# Side-chain replacements in an antibody Fv against a DUF971 protein

The starting design was an antibody Fv modelled against a DUF971 domain-containing protein from Dadabacteria bacterium.

Target: MSVDIIKFELLNKNVLSILWSDSHLSYILTKDLRNSCPCATCRTAKKGFKKSLPILPSESYNIINSERVGKYALQFKWEDGHRTGIFSYVLLKKLCTCIECQN

Starting design: VH: QVQLQESGGGLVQPRGSLKLSCAASGFIFYVILSNWVRQAPGKGLEWVARILKHRDVVATYYADSVRDRFTISRDDSQSMLYLQMNNLKTEDTGIYYCVRTHPTGGREYWGQGTTLTVSS VL: DIQLTQSPSSLAVSAGEKVTMNCKSSQNLRSELDGTNSLAWYRQKPGQSPKLLIYWNTKRASGVPDRFTGSGSGTDFTLTISSVQAEDLAVYYCKQSSSGDTFGGGTKLEIK

Modelled complex:
């Protein structure tokens, strides 16, 4: 993992934009980001007998700040107080919907 | 190479409606932010609305001054951006610019503008 | 709602001189995500559409000469033109994109 994040920001408060050091751009809906949270609590909720994701309050989809975790991940704090998910750069690239990221 | 051309401006009475169009050519970006910005006569710039559309991701935002009266939309098959304006007010008078912005900044394209006049 | 106040409202300088103009924000523009300042500078020449000069406070847009420099942070921002040229006759606007989008009132630059 030699790729780093040069810039990341919220567009219109509900789209996360990430500029990678290889000049690639990622766009992720904050709703999709939250629904992909890798922390134990969120993974347990998704692994129940139900196939559908729970519907969360709007506060659950609003990012209020973030921190870099080493040179390999981001941690987000959500308006509902959730902050336990560590999103690796690999996961963030996987969540990008552009054709180049999906390759 | 990249060109934006607005159309549809004109003279409208208060509480009337008008739809602006913006034709785009030469764009090859996968994702682009599309905006409307206006400028009242002899005044500064005012951002009006924004739409982000990338595949099935869609997000729209509006300035408070136009919320619930204006609707931004786009038709990627025709390379068009639209602004539907309802319940127009005299303070809506001005030049309306179509603006396309690369999401990370650094590249931003403006049309020539189209003029809207709202007058009794 | 974030207000931007630009100063001076107008100024006149000779070609080759250094020009500084200011933009003051009613709120801190530093991003809580990545620490960058969400402020941009635009130039609007007479009869033309605005053109982006500076984004993220300090980065020059594509094709913008290096005589244009953005500086400052938080609530106080500065655009500097190190050696003004005749083509720089314009109105200059700052814009914030931290919460919604807001433009300043503009600074008119005239060349003697």
């Amino acid at each position: 993992m030699s790729v780093d994040i040069i810039k990341f920001e919220l567009l219109n408060k509900n789209v996360l934009s990430i500029l990678w050091s290889d000049s690639h751009l990622s766009y992720i809906l904050t709703k999709d980001l939250r629904n992909s949270c890798p922390c134990a609590t969120c993974r347990t909720a998704k692994k129940g007998f139900k196939k559908s994701l729970p519907i969360l309050p709007s506060e659950s989809y609003n990012i209020i700040n973030s921190e870099r975790v080493g040179k390999y991940a981001l941690q987000f704090k959500w308006e509902d107080g959730h902050r336990t998910g560590i999103f690796s750069y690999v996961l963030l690239k996987k969540l990008c919907t552009c054709i180049e990221c999906q390759n | 190479q990249v060109q934006l051309q607005e159309s549809g401006g004109g003279l409208v009475q208060p509480r009337g409606s008008l739809k602006l169009s913006c034709a785009a050519s030469g764009f090859i970006f996968y994702v682009i932010l599309s905006n409307w910005v206006r400028q009242a006569p002899g005044k500064g710039l005012e951002w009006v609305a924004r739409i982000l559309k990338h595949r099935d991701v869609v997000a729209t935002y509006y300035a408070d001054s136009v919320r619930d009266r204006f609707t931004i939309s786009r038709d990627d098959s025709q390379s068009m951006l639209y602004l539907q304006m309802n319940n127009l007010k005299t303070e809506d008078t001005g030049i309306y610019y179509c603006v396309r912005t690369h999401p990370t900044g650094g590249r931003e394209y403006w049309g020539q503008g189209t003029t809207l006049t709202v007058s009794s | 709602d974030i207000q931007l106040t630009q100063s001076p409202s107008s100024l006149a300088v000779s070609a080759g001189e250094k020009v500084t103009m200011n933009c003051k924000s009613s709120q801190n523009l530093r991003s809580e995500l990545d620490g960058t300042n969400s402020l941009a500078w635009y130039r609007q020449k007479p009869g033309q559409s605005p053109k982006l000069l500076i984004y993220w406070n300090t980065k020059r847009a594509s094709g913008v000469p290096d005589r244009f420099t953005g500086s400052g942070s938080g609530t106080d921002f500065t655009l500097t033109i190190s050696s003004v040229q005749a083509e720089d006759l314009a109105v200059y606007y700052c814009k914030q994109s931290s919460s919604g989008d807001t433009f300043g009132g503009g600074t008119k630059l005239e060349i003697k």

Numbering is sequential along each chain. All structures and binding effects here were computed, not measured.

Light CDR-L1 lay along the target strand containing K7 to L10 and reached target N65 and S66. The heavy loops covered a neighboring, largely hydrophobic surface including target L11, V15, L19, L25, Y27 and L29. Each variant was compared with the baseline, the best design up to that point.

## 1. Heavy P103Y + light D34V

Heavy P103Y + light D34V was predicted to reduce affinity sharply, leaving no reliable pose. Heavy P103, in CDR-H3, had rested against target Y27. Light D34 had formed a salt bridge with target K7 and a hydrogen bond to the target F8 backbone. Valine's side chain can make neither, although the bulky tyrosine may also have contributed.

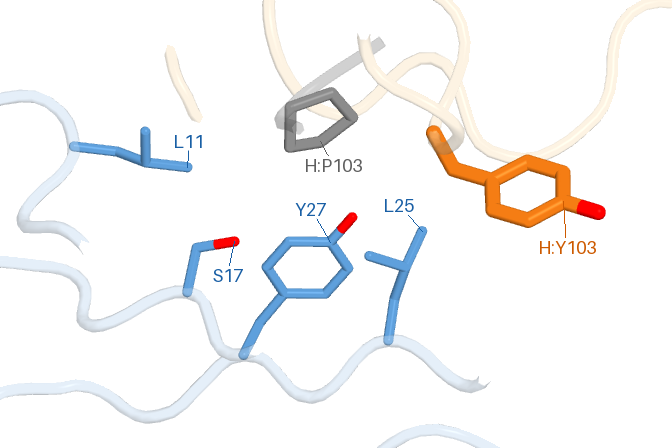
Heavy P103Y on the earlier pose near target L25 and Y27, with the old side chain gray, the new orange and target residues blue. These views use one predicted model apiece and draw its polar contacts as dashes; the text goes by what most predictions agree on, which may be fewer bonds.

## 2. Heavy R55E + light L33E

When heavy R55E + light L33E entered the baseline, predicted binding declined steeply and placement became uncertain. Heavy R55 had only grazed target T97, whereas light L33 had packed against target F8, E9, L10 and N65. Putting a carboxylate in that snug site, beside another glutamate, was plausibly costly.

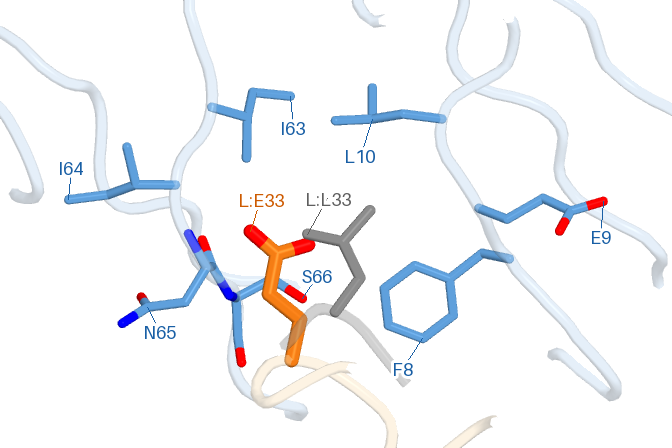
Light L33E on the earlier pose, near target F8, E9, L10 and N65.

## 3. Heavy V31L + light E32K + L33I + D34T

Once heavy V31L + light E32K + L33I + D34T was introduced, the modelled interaction weakened greatly, with no dependable pose. Heavy V31 had lacked steady contact, but the light replacements altered consecutive contacting residues, reversing a charge beside target N65 and removing the carboxylate paired with target K7. Their effects could not be separated.

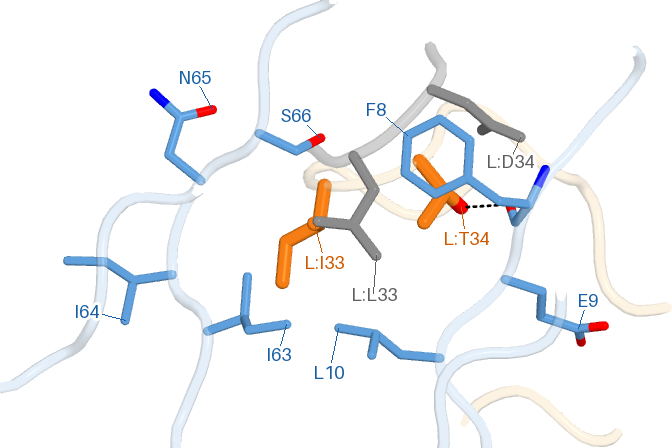
Light L33I + D34T near target F8, E9, L10 and N65.

## 4. Heavy Y30L + L33N + R55A + light L33G

Heavy Y30L + L33N + R55A + light L33G was a strongly affinity-reducing change in the predictions, which settled on no clear pose. Heavy Y30 and L33 had covered target I99 and L11, respectively. Shrinking the first, making the second polar and deleting the light L33 side chain probably sacrificed hydrophobic packing in several places.

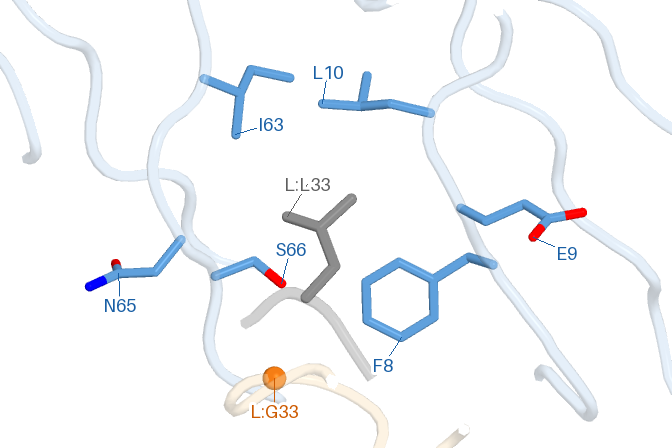
Light L33G on the earlier pose, near target F8, L10 and N65.

## 5. Heavy V57L + light E32Q + L33R + D34E

With heavy V57L + light E32Q + L33R + D34E, predicted binding fell far below the baseline and the pose was unresolved. Heavy V57 had touched target L29. In CDR-L1, arginine brought charge into the leucine's packing site, while glutamate kept the aspartate's charge but lengthened its reach. Either could have disturbed the fit along the target strand.

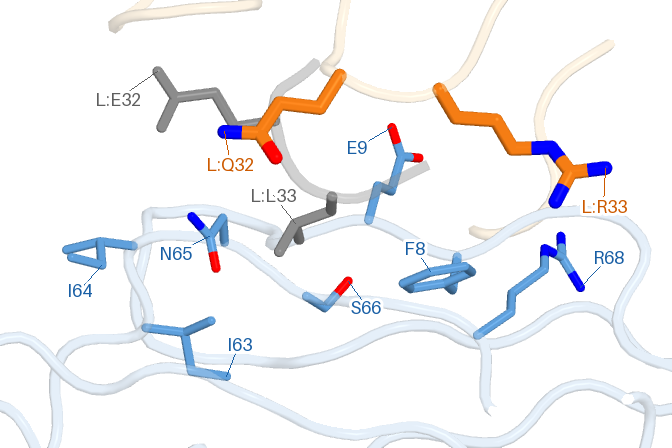
Light E32Q + L33R on the earlier pose, near target F8, E9 and N65.

## 6. Light D34A + T36S

Once light D34A + T36S was introduced, the computed interaction weakened severely, and no trustworthy pose emerged. Both original residues had engaged target K7. Serine retains threonine's hydroxyl, whereas alanine loses all side-chain hydrogen bonding, making light D34A the likelier, though unproven, cause.

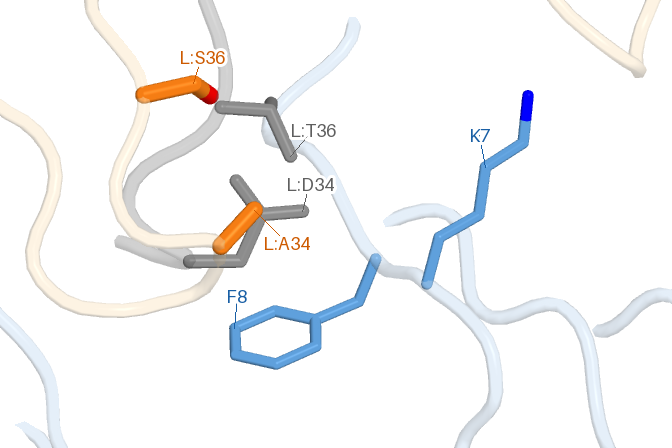
Light D34A + T36S beside target K7 and F8.

## 7. Heavy L52F + light S99D

Heavy L52F + light S99D was predicted to be roughly affinity-neutral and was not retained. The larger ring in CDR-H2 kept target V15 and added target L11. However, heavy L33 lost L11, and heavy R50 lost its hydrogen bond to target N12, so gains and losses may have cancelled. Light position 99 made no steady contact in either form.

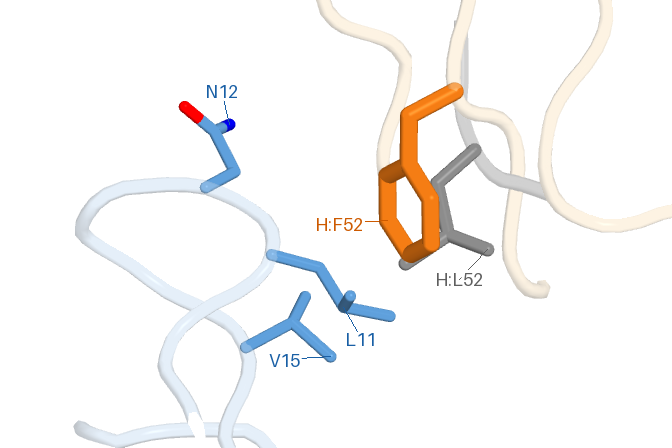
Heavy L52F near target L11, N12 and V15.

## 8. Heavy P103F + T104R + light E32N + D34Y

When heavy P103F + T104R + light E32N + D34Y entered the baseline, predicted binding dropped sharply, without a credible pose. The heavy replacements enlarged residues that had rested on target L19, L25 and Y27, and a neutral ring displaced the light aspartate facing target K7. Crowding or lost polar bonds might explain the result.

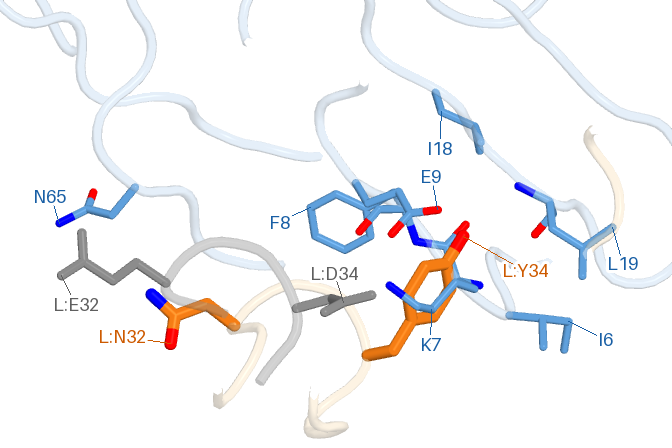
Light E32N + D34Y on the earlier pose, near target K7, F8 and N65.

## 9. Heavy V57L + light L33I

Once heavy V57L + light L33I was introduced, the modelled interaction weakened and the pose shifted. Heavy L57 reached target V15 as well as L29. Light I33 preserved the backbone hydrogen bond with target S66 but lost target E9, while light E32 lost target N65 and heavy L33 lost target L11. Isoleucine's branching near the backbone may have suited the site less well.

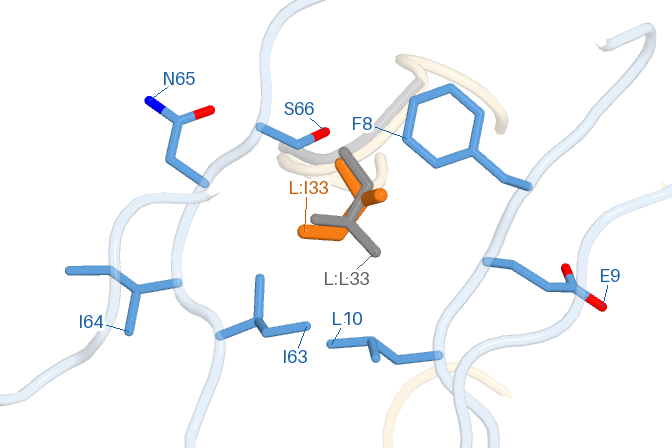
Light L33I among target F8, E9, L10, N65 and S66.

## 10. Light L33N + D34Q

Light L33N + D34Q was predicted to be heavily affinity-reducing and yielded no convincing pose. Amides can form hydrogen bonds, but these probably substituted poorly for leucine's packing around target F8 and L10 and aspartate's charge beside target K7.

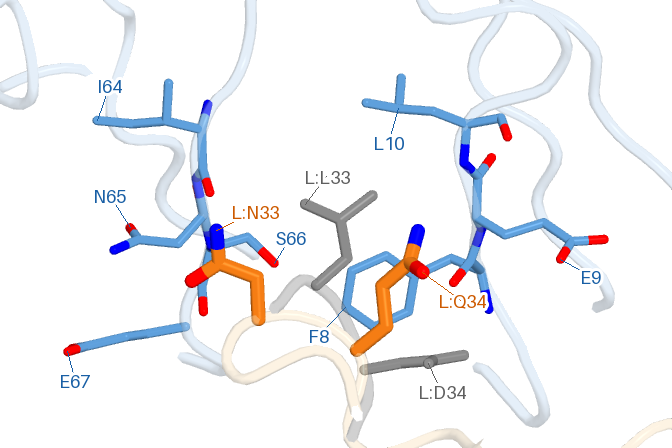
Light L33N + D34Q on the earlier pose, near target F8, E9 and L10.

## 11. Heavy T104R + light E32R

When heavy T104R + light E32R was introduced, predicted binding improved, and this variant became the baseline. Heavy R104 kept target L19 and exchanged packing on target L25 for a hydrogen bond to the target S23 backbone, while heavy P103 picked up L25. Light R32 kept target N65 and added a backbone-to-backbone hydrogen bond with target S66.

Arginine can pack with its stem while bonding through its tip, which may have helped. Heavy T104R's presence in variant 8 suggested that the loss there depended on its companions.

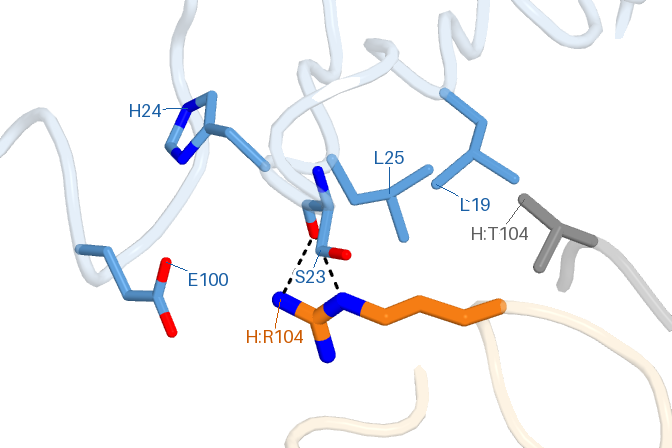
Heavy T104R near target L19, S23 and L25, with the old binder laid onto the new pose.

## 12. Heavy I32P + H54V + light S31N + S38N

Once heavy I32P + H54V + light S31N + S38N was added, the computed interaction strengthened, and these replacements were carried forward. Light N31 gained a hydrogen bond to the target F8 backbone, which serine had not made, while light N38 remained peripheral.

Heavy P32 kept target Y27 but relinquished target L11 and V15. Heavy V54 packed on target V15 and Y27, giving up histidine's contacts with target L29 and T97. The new strand bond or proline's rigidity may have outweighed these losses, but neither was isolated.

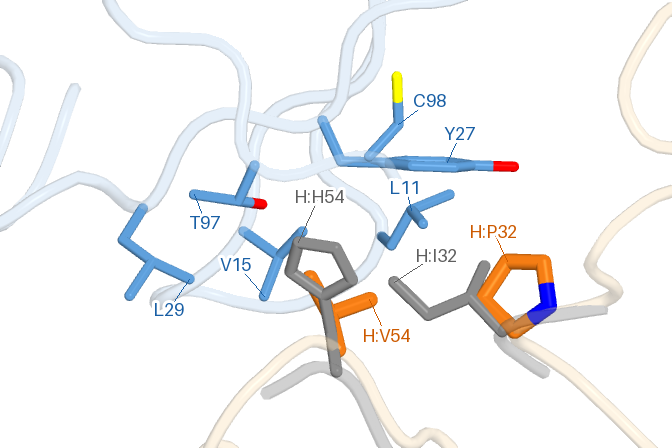
Heavy I32P + H54V near target L11, V15, Y27, L29 and T97.

## 13. Heavy T101V + light G100L

Heavy T101V + light G100L was predicted to enhance affinity and became the baseline. Heavy V101 only brushed target L25 and Y27, and light L100, like the glycine before it, made no steady contact. Direct contacts therefore explained little. The benefit may have been indirect, since heavy L52 regained target V15 and heavy V54 reached target L29 and T97, although other contacts lapsed.

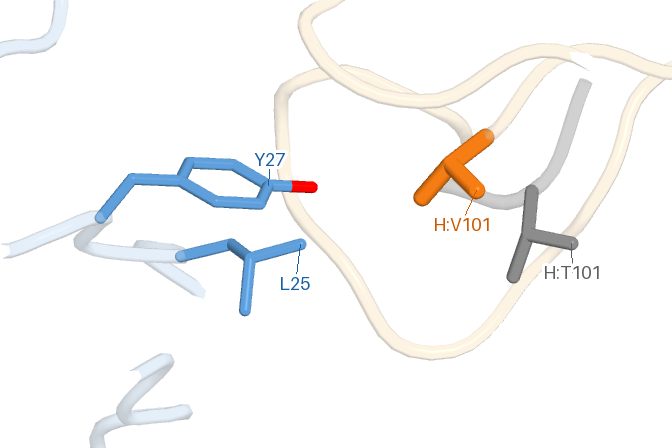
Heavy T101V near target L25 and Y27, with the old binder laid onto the new pose.

## 14. Heavy P32L + G105K

When heavy P32L + G105K entered the baseline, predicted binding declined. Leucine lost proline's contact with target Y27. Glycine had lightly touched target L19, S23 and L25, whereas lysine skimmed only L19. Both replacements may also have altered loop shape.

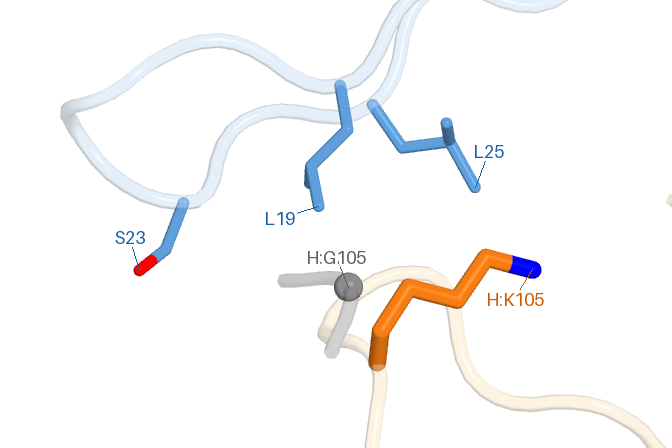
Heavy G105K near target L19, S23 and L25.

## 15. Heavy P32V + G105V

Once heavy P32V + G105V was introduced, the modelled interaction weakened. Heavy V32 retained target Y27 and heavy V105 packed against target L19 and L25, though light W56 lost target I6. Added packing was thus insufficient. Together with variant 14, this suggested that the backbone preferences of proline, glycine or both mattered more.

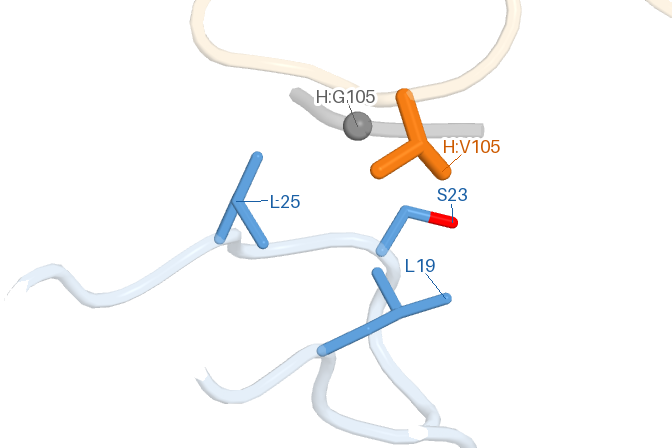
Heavy G105V near target L19, S23 and L25.

## What the predictions favored

Variant 13 was the best overall, combining heavy I32P + H54V + T101V + T104R with light S31N + E32R + S38N + G100L. Its predicted binding was far better than the starting design's, with moderate confidence in the interface.

Final design: VH: QVQLQESGGGLVQPRGSLKLSCAASGFIFYVPLSNWVRQAPGKGLEWVARILKVRDVVATYYADSVRDRFTISRDDSQSMLYLQMNNLKTEDTGIYYCVRVHPRGGREYWGQGTTLTVSS VL: DIQLTQSPSSLAVSAGEKVTMNCKSSQNLRNRLDGTNNLAWYRQKPGQSPKLLIYWNTKRASGVPDRFTGSGSGTDFTLTISSVQAEDLAVYYCKQSSSLDTFGGGTKLEIK

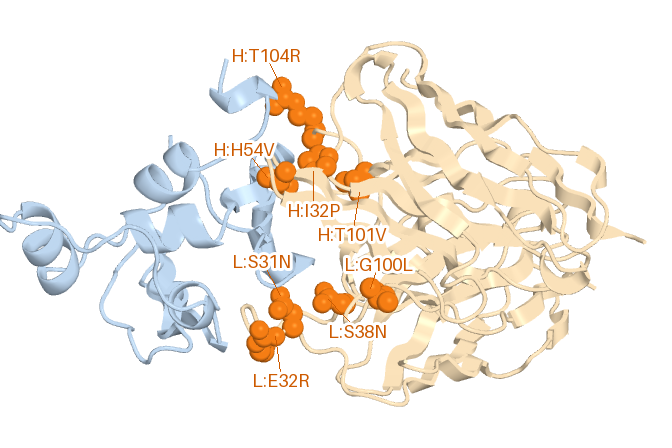
The final complex, with the target pale blue, the binder pale orange and side chains differing from the start as orange spheres.

The predictions favored a CDR-L1 fitted closely to the target strand. Light L33 supplied hydrophobic packing, light N31 and D34 supplied short polar groups bonding to the target F8 backbone, and light T36 and N38 hydrogen-bonded to target K7. Aromatic light W56 covered target I6, K7 and L19.

On the heavy side, they favored nonpolar P32, L52, V54 and V57 over target L11, V15, Y27 and L29. Arginines suited the margins: heavy R55 and R104 formed salt bridges with target D32 and E100, respectively, and light R32 bonded to the backbone of target I63 and I64.

The changes to avoid were replacements of light L33 or D34, and joint replacement of heavy P32 and G105. Every such variant lowered predicted binding, although none tested a position alone.